Designing a minibinder for cyclic pyranopterin monophosphate synthase

Target sequence: MSKLSHIDKGNRPTMVDVSHKKATDRTAHARTLVEFPADVASRFSGGDIETAKGPVFVTAIIAGVMAAKRTHELIPFCHPLGLDNCNITIELDEKKRVVIDCHCKVHHRTGVEMEALTGASVAALTVYDMCKALSHEITISQTRLISKTGGKHEYHDDSA

Starting binder: RRRLYRFFAELLRRVERDPALRRRQERLERLVREEKAARGFDPDAPVSLDELRDIVRAAAARVFDADYQVVPSRGRVFVLLDTTIFAFSPEALD

Predicted complex (target, then binder):
């Protein structure tokens, strides 16, 4: 931390305008899809997917939440954040695609879009790993930010 | 080697070891018994997995505001809240 960022209470320039963003309640929502060949996907029923390695969605949700909390260990320019919340849902859509949604929330001066993207991505990798015995043609696709709020620039993907 | 099973088992054991989490599990178990009774089931008798999912969903809604998921898997129903797992079996809760 630079001493110059904290020095003067006069009107002299400080690092405040550069180094101090406003601490706010910030959210981010990321989504990714895991797709299976149609013959494999047709065998999926509602709820979770079961494999010899265990329950797929339950395991992937936990792995994704753990990864989101460790984003700073994986993405070099991400700062450690104390997330207030990380919630991952995983459901089959009407086309039998595995839809993974990761929502993160923090009260902080930086956004949490990387944490949301990391959580969704690691959950998708976990689905892949647990299901790879079913097919070699599993695809993780369309990993993207759906929305973010509470920062200088908000974002929302209207096509979601 | 069952790394994924050990990971999952360890998360379940955290609820058993942490008094605050154990109390939340116990509160949920009491509410599940109430919901079974309200639906005409013997609170101590088994229900189907689909029935248990609906019962657990109703019980969880009475305890948590939001940001949880109810997932049926491997003959059980789980309530997932952040990294915490609460587990329920179709058999009687003990």
């Amino acid at each position: 931390m630079s001493k110059l960022s904290h020095i003067d209470k006069g009107n002299r320039p400080t690092m405040v305008d550069v180094s101090h963003k406003k601490a706010t309640d910030r959210t981010a929502h990321a989504r990714t899809l895991v797709e299976f060949p149609a013959d494999v996907a047709s065998r999926f029923s509602g709820g979770d997917i079961e494999t010899a390695k265990g329950p797929v969605f339950v395991t992937a949700i936990i792995a994704g939440v753990m990864a989101a909390k460790r984003t700073h260990e994986l993405i070099p320019f991400c700062h450690p954040l104390g997330l207030d919340n990380c919630n991952i849902t995983i459901e089959l859509d009407e086309k039998k695609r595995v839809v993974i949604d990761c929502h993160c929330k923090v009260h902080h001066r930086t956004g949490v879009e990387m944490e949301a993207l990391t959580g969704a991505s690691v959950a998708a990798l976990t689905v892949y790993d647990m299901c790879k015995a079913l097919s070699h043609e599993i695809t993780i696709s369309q990993t993207r930010l759906i929305s973010k709020t509470g920062g200088k620039h908000e974002y929302h993907d209207d096509s979601a | 080697r069952r790394r994924l099973y050990r990971f999952f088992a360890e998360l379940l054991r955290r609820v058993e070891r942490d008094p605050a989490l154990r109390r939340r599990q116990e509160r949920l178990e009491r509410l599940v018994r109430e919901e079974k009774a309200a639906r005409g089931f013997d609170p101590d008798a088994p229900v189907s997995l689909d029935e248990l999912r609906d019962i657990v969903r109703a019980a969880a809604a009475r305890v948590f505001d939001a940001d949880y998921q109810v997932v049926p898997s491997r003959g059980r129903v789980f309530v997932l809240l952040d990294t915490t797992i609460f587990a329920f079996s179709p058999e009687a809760l003990d």

Every structure and binding outcome here is computed rather than measured, and may be mistaken.

1. What follows from giving the binder isoleucine in place of Leu11, glutamate in place of Gln69 and phenylalanine in place of Pro72? Prediction: the variant ranks worse. Neither it nor the starting design settles reliably on the target, so contacts cannot explain the difference. The starting design remains the parent.

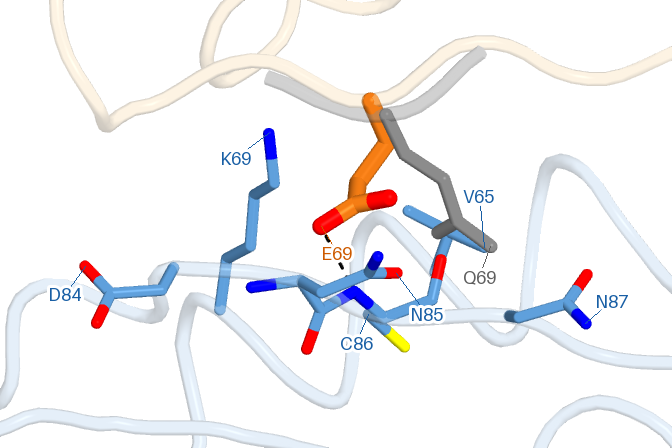
Glutamate in place of binder Gln69, old binder overlaid on the new pose near target Lys69 and Asn87, with the old side chain gray, the new orange and target residues blue. The close-ups each come from a single predicted structure, whose polar contacts are dashed; the text counts only contacts that most of the models share.

2. What about proline in place of Phe7, alanine in place of Leu11 and glutamate in place of Thr83? Prediction: the variant ranks far better and becomes the parent. A defined pose appears, with Pro7 against target Ala63 and helical Ala11 against target Ile62. Glu83, in a loop, touches the target's Met66 and forms salt bridges with its Lys69 and Arg70. An acid suits that positive patch, though the credit cannot be divided among the mutations.

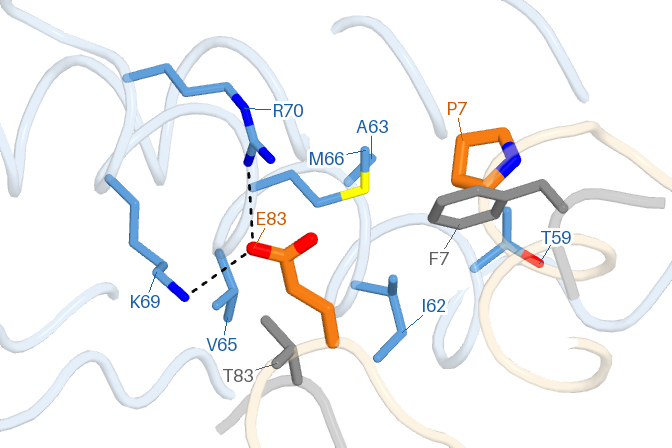
Glutamate and proline in place of binder Thr83 and Phe7, with target Ala63, Met66, Lys69 and Arg70.

3. How does leucine in place of Arg74, in a binder loop, fare? Prediction: the ranking is about the same, and the parent stays. Arginine lies against target Glu50, while leucine also reaches the target's Ile49 and Pro55. The added nonpolar contact may offset the loss of a positive charge near an acid.

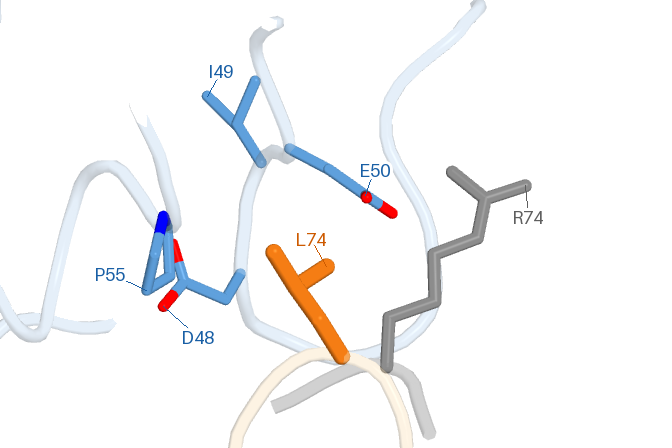
Leucine in place of binder Arg74, with target Ile49, Glu50 and Pro55.

4. And leucine in place of Arg76, on the binder's second strand? Prediction: this is a far poorer binder, so the parent stands. Arg76 forms a salt bridge with target Glu50, which leucine cannot do, and the variant has no dependable pose. The charge pair probably helps position this parent.

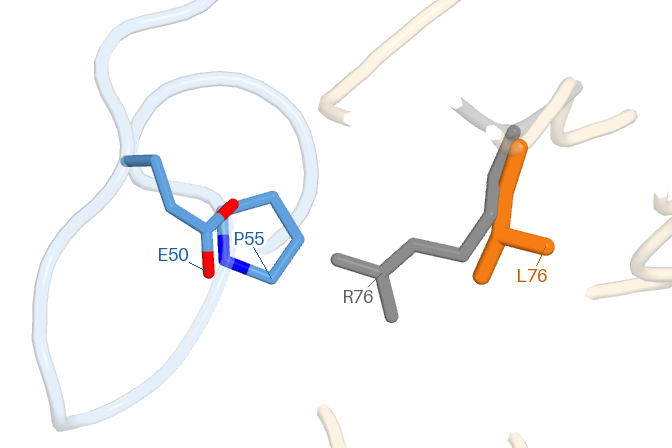
Leucine in place of binder Arg76, with target Glu50 and Pro55.

5. What does isoleucine in place of Leu4, near the binder's N-terminus, do? Prediction: the variant ranks far worse and is dropped. Leu4 only grazes target Ala52, Lys53 and Gly54, yet with isoleucine the pose becomes uncertain. Such faint contacts do not explain the loss; branching next to the backbone may constrain the loop.

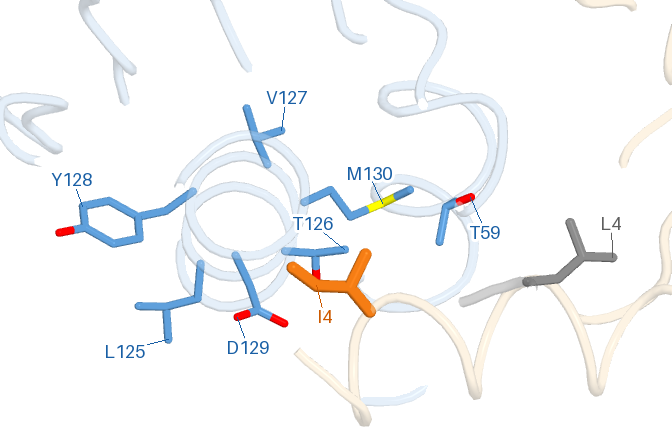
Isoleucine in place of binder Leu4, the variant overlaid on the earlier pose near target Thr59, Thr126 and Met130.

6. Suppose the binder's loops take arginine in place of Pro7, phenylalanine in place of Asp67 and arginine in place of Glu83? Prediction: binding is far less likely, by the model, and the parent stays. Arg7 loses the contact with target Ala63. Phe67 spreads over target Lys69 and Leu83 to Asn85, but Arg83 trades salt bridges for a like charge near target Arg70. The pose shifts, and binder Tyr5 and Phe8 leave target Thr59. Repulsion may contribute, but no mutation is tested alone.

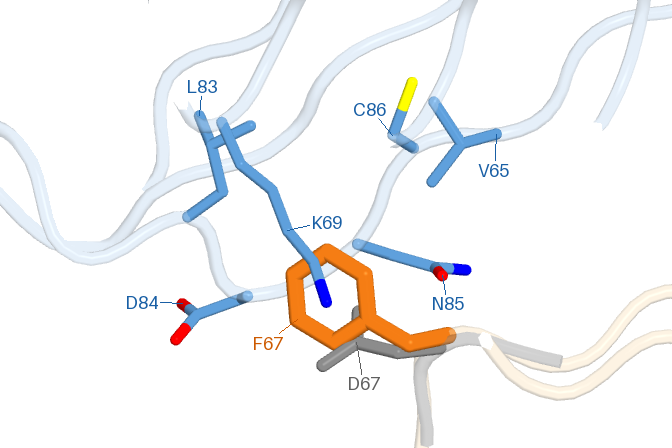
Phenylalanine in place of binder Asp67, old binder overlaid on the new pose near target Lys69, Asp84 and Asn85.

7. What of alanine in place of Asp67, glutamate in place of Asp82 and arginine in place of Glu83? Prediction: the variant ranks far worse and is discarded. In the parent, these loop acids hydrogen-bond to target Asn85 (Asp67), pair with target Lys69 (Asp82 and Glu83) and pair with target Arg70 (Glu83). The variant finds no reliable pose. Arg83 again suggests a charge mismatch, though the other mutations could matter too.

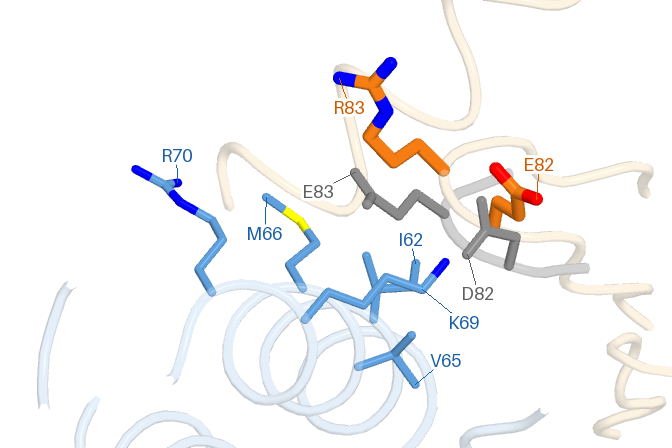
Arginine and glutamate in place of binder Glu83 and Asp82, with target Met66, Lys69 and Arg70.

8. What is the effect of tyrosine in place of Phe8, in the binder's first helix? Prediction: a far better binder results, and it becomes the parent. Both rings rest on target Gly54, Pro55, Val58 and Thr59, a largely nonpolar surface suited to an aromatic side chain. The added hydroxyl makes no evident hydrogen bond to the target, so the contacts leave the gain unexplained.

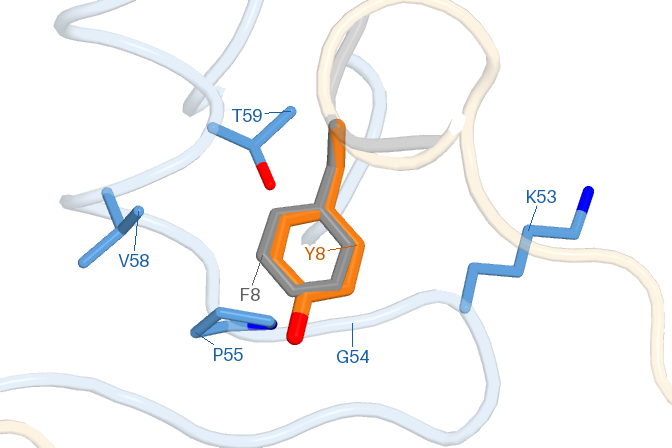
Tyrosine in place of binder Phe8, with target Gly54, Pro55, Val58 and Thr59.

9. With Tyr8 present, how does leucine in place of Arg74 fare? Prediction: it ranks worse, and the parent is kept. Leucine retains the contact with target Glu50 and adds target Pro55, but binder Phe78 loses its own contact with that proline. Since this mutation was neutral earlier, its effect seems to depend on its surroundings.

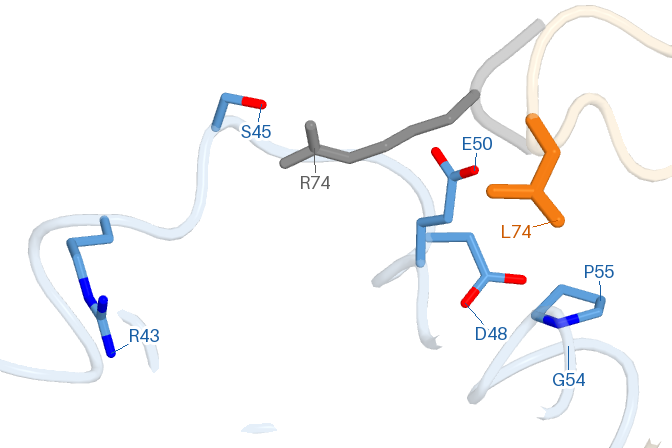
Leucine in place of binder Arg74, with target Asp48, Glu50 and Pro55.

10. What happens with leucine in place of Ile85, on the binder's third strand? Prediction: the variant is a poorer binder and is set aside. Either isomer touches target Val58 and Ile62. Binder Val71 and Leu80 gain contacts, but Tyr5, Pro7 and Ala11 lose target Thr126, Ala63 and Ile62, respectively. The altered shape may favor the strands' packing at the expense of the N-terminal segment.

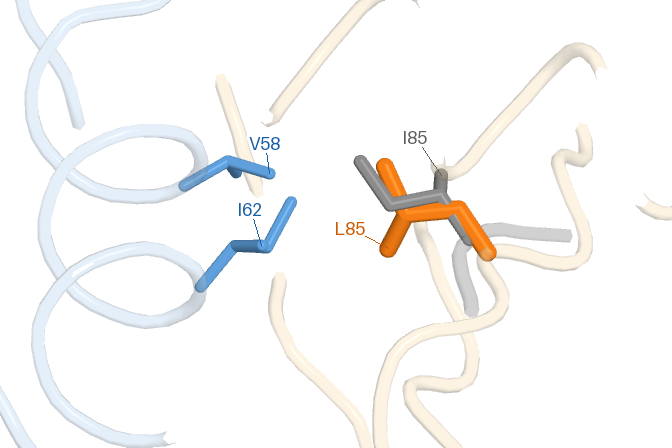
Leucine in place of binder Ile85, with target Val58 and Ile62.

11. How about phenylalanine in place of Tyr8, tyrosine in place of Ala11 and leucine in place of Arg74? Prediction: the variant ranks better and takes over as parent. The pose shifts. Phe8 leaves target Gly54 and Thr59, reaches target Ile62 and makes a backbone hydrogen bond with target Lys53. Tyr11 offers Ile62 a larger surface than alanine did, and Leu74 spreads from target Glu50 to Asp48, Ile49 and Pro55. Binder Ala66 and Asp67 gain polar links to target Asn85 and Lys69, while binder Leu4, Tyr5 and Pro7 lose contacts. Neither Phe8 nor Leu74 helped alone, so Tyr11 or the combination may be responsible.

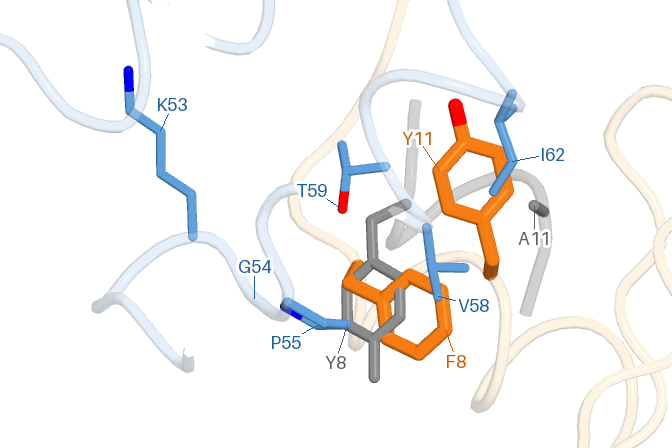
Phenylalanine and tyrosine in place of binder Tyr8 and Ala11, with target Lys53, Pro55, Val58 and Ile62.

12. What comes of lysine in place of Arg3, leucine in place of Phe8 and glutamine in place of Glu83? Prediction: by the model, the variant is far less likely to bind, so the parent stays. Lys3 loses a faint contact with target Arg70, and Gln83 keeps target Met66 but is uncharged. Leu8 merely brushes target Pro55, Val58 and Ile62, and binder Tyr5 loses its hydrogen bond to target Asp129. Removing the ring is a plausible cause, though not an isolated one.

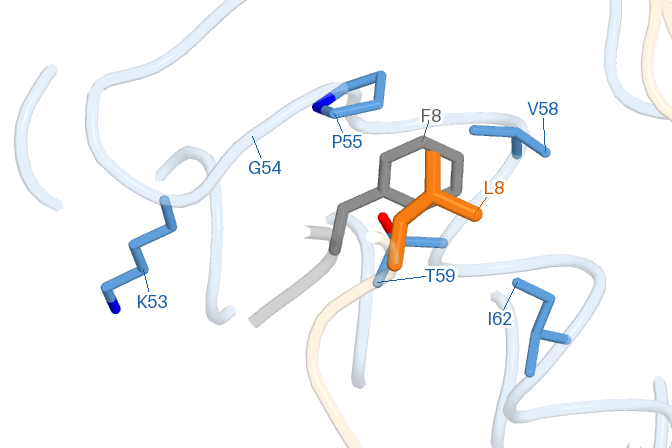
Leucine in place of binder Phe8, with target Pro55, Val58 and Ile62.

13. What about leucine in place of Gln69, on the binder's first strand? Prediction: it ranks far worse and is not kept. Glutamine lies against target Asn87 and Ile88 and hydrogen-bonds to the latter's backbone; leucine only touches Asn87. Binder Ala66 and Asp67 also lose hydrogen bonds to this target strand, whose exposed backbone apparently needs polar partners.

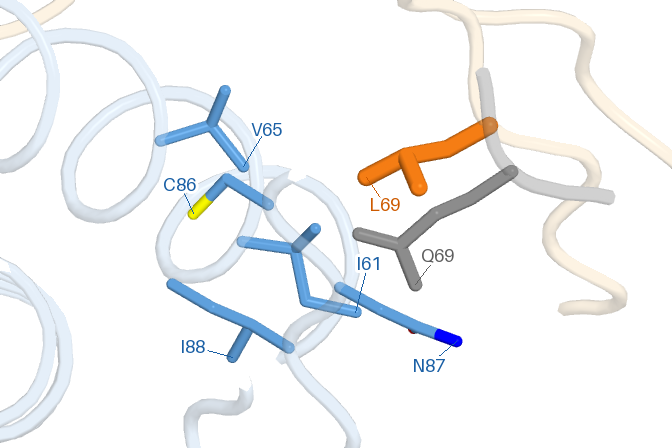
Leucine in place of binder Gln69, with target Cys86, Asn87 and Ile88.

14. How does the preceding binder loop respond to proline in place of Ala66? Prediction: this makes a far poorer binder, and the parent stands. The backbone hydrogen bond to target Asn85 survives, but binder Asp67 loses its bond to the backbone of target Cys86, and binder Tyr5 leaves target Thr126. Proline's rigidity may misalign the loop.

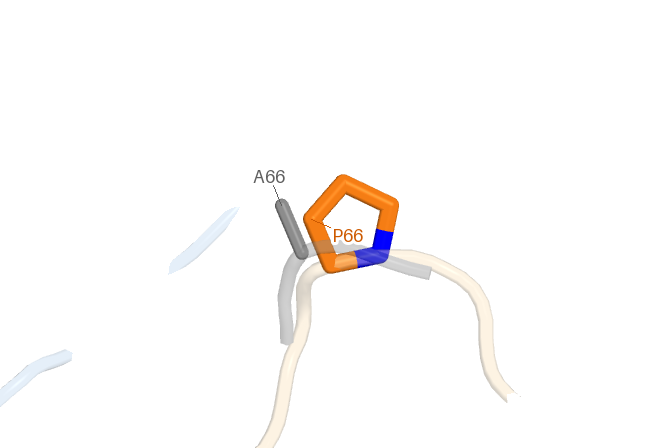
Proline in place of binder Ala66, with no target residue near enough to be drawn.

15. What does aspartate in place of Tyr11, in the binder's first helix, do? Prediction: the variant ranks far worse and is dropped. Tyrosine rests on target Ile62, whereas aspartate makes no lasting contact. Binder Tyr5 and Phe8 lose their hydrogen bonds to the target too. Alanine also touched Ile62, so charge, and not just size, may be at fault beside this nonpolar residue.

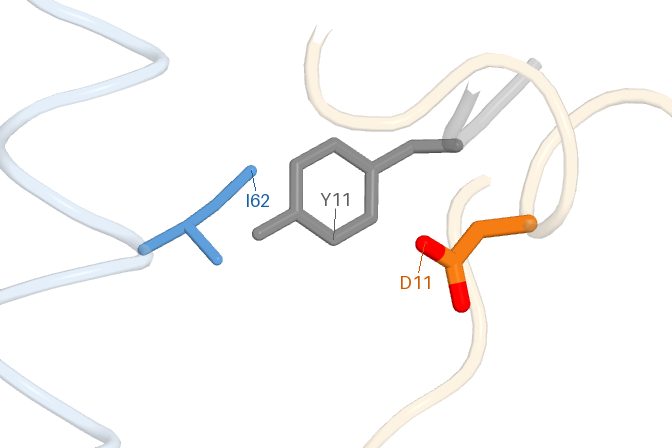
Aspartate in place of binder Tyr11, with target Ile62.

16. And tyrosine in place of Ser73, on the binder's first strand? Prediction: modelled binding is far less likely, leaving the parent unchanged. Serine sits against target Asp48 and hydrogen-bonds to it; with tyrosine, no trustworthy pose emerges. Both carry a hydroxyl, but the ring probably holds it too far out and crowds the site.

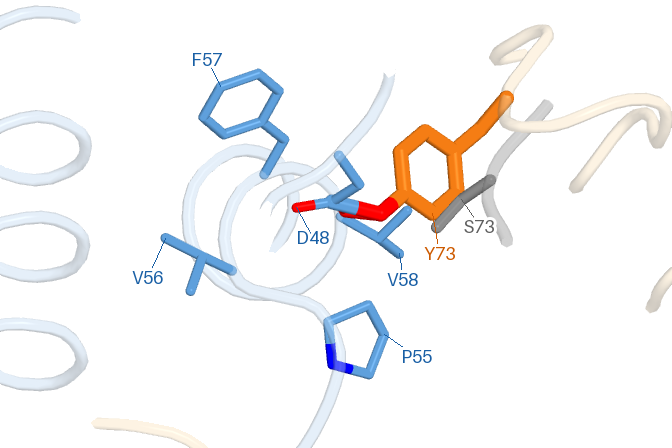
Tyrosine in place of binder Ser73, with target Asp48, Pro55 and Val58.

17. What follows from proline in place of Tyr5, in the binder's N-terminal loop? Prediction: the variant ranks far worse, and the parent is retained. Tyrosine nestles among target Thr59, Ala63, Thr126 and Met130 and hydrogen-bonds to target Asp129. Proline touches only target Gly54, and binder Phe8, Asp67 and Leu74 lose contacts as well. Tyr5 appears to anchor the pose.

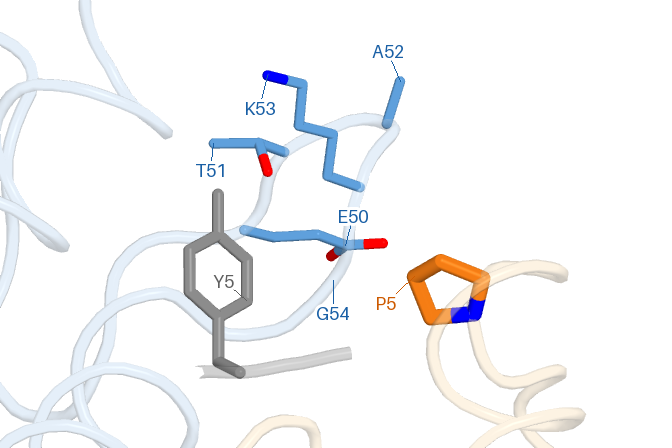
Proline in place of binder Tyr5, old binder overlaid on the new pose near target Lys53 and Gly54.

Variant 11 is the best overall, ranking far better than the start, with a confidently predicted interface. It carries the new residues Pro7, Tyr11, Leu74 and Glu83.

Final binder: RRRLYRPFAEYLRRVERDPALRRRQERLERLVREEKAARGFDPDAPVSLDELRDIVRAAAARVFDADYQVVPSLGRVFVLLDETIFAFSPEALD

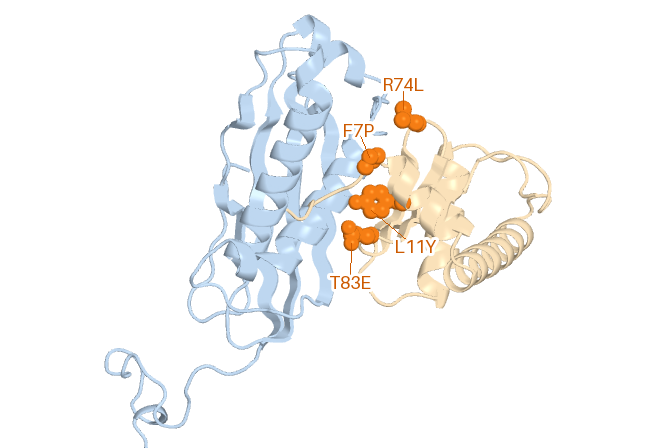
The final complex, target pale blue and binder pale orange, with side chains that differ from the start as orange spheres.

What does this target want? The predictions favor a nonpolar core: binder Tyr5 reaching target Met130 and Asp129, an aromatic residue at binder position 8 over target Pro55 and Val58, and binder Tyr11 and Ile85 on target Ile62. Binder Val71, Phe78 and Leu80 extend this cover across target Val58, Ile61 and Ile62.

Around the core, they favor polar partners: binder Gln69 and Asp67 for the target's strand backbone, a small Ser73 for target Asp48, and acids at binder positions 67, 82 and 83 near target Lys69 and Arg70. Binder Arg76 is worth keeping, while Leu74 depends on context. They disfavor, in the binder, proline at 5 or 66, aspartate at 11, leucine at 69, bulk at 73 and probably arginine at 83. Even swapping leucine and isoleucine at 4 or 85 lowers predicted binding.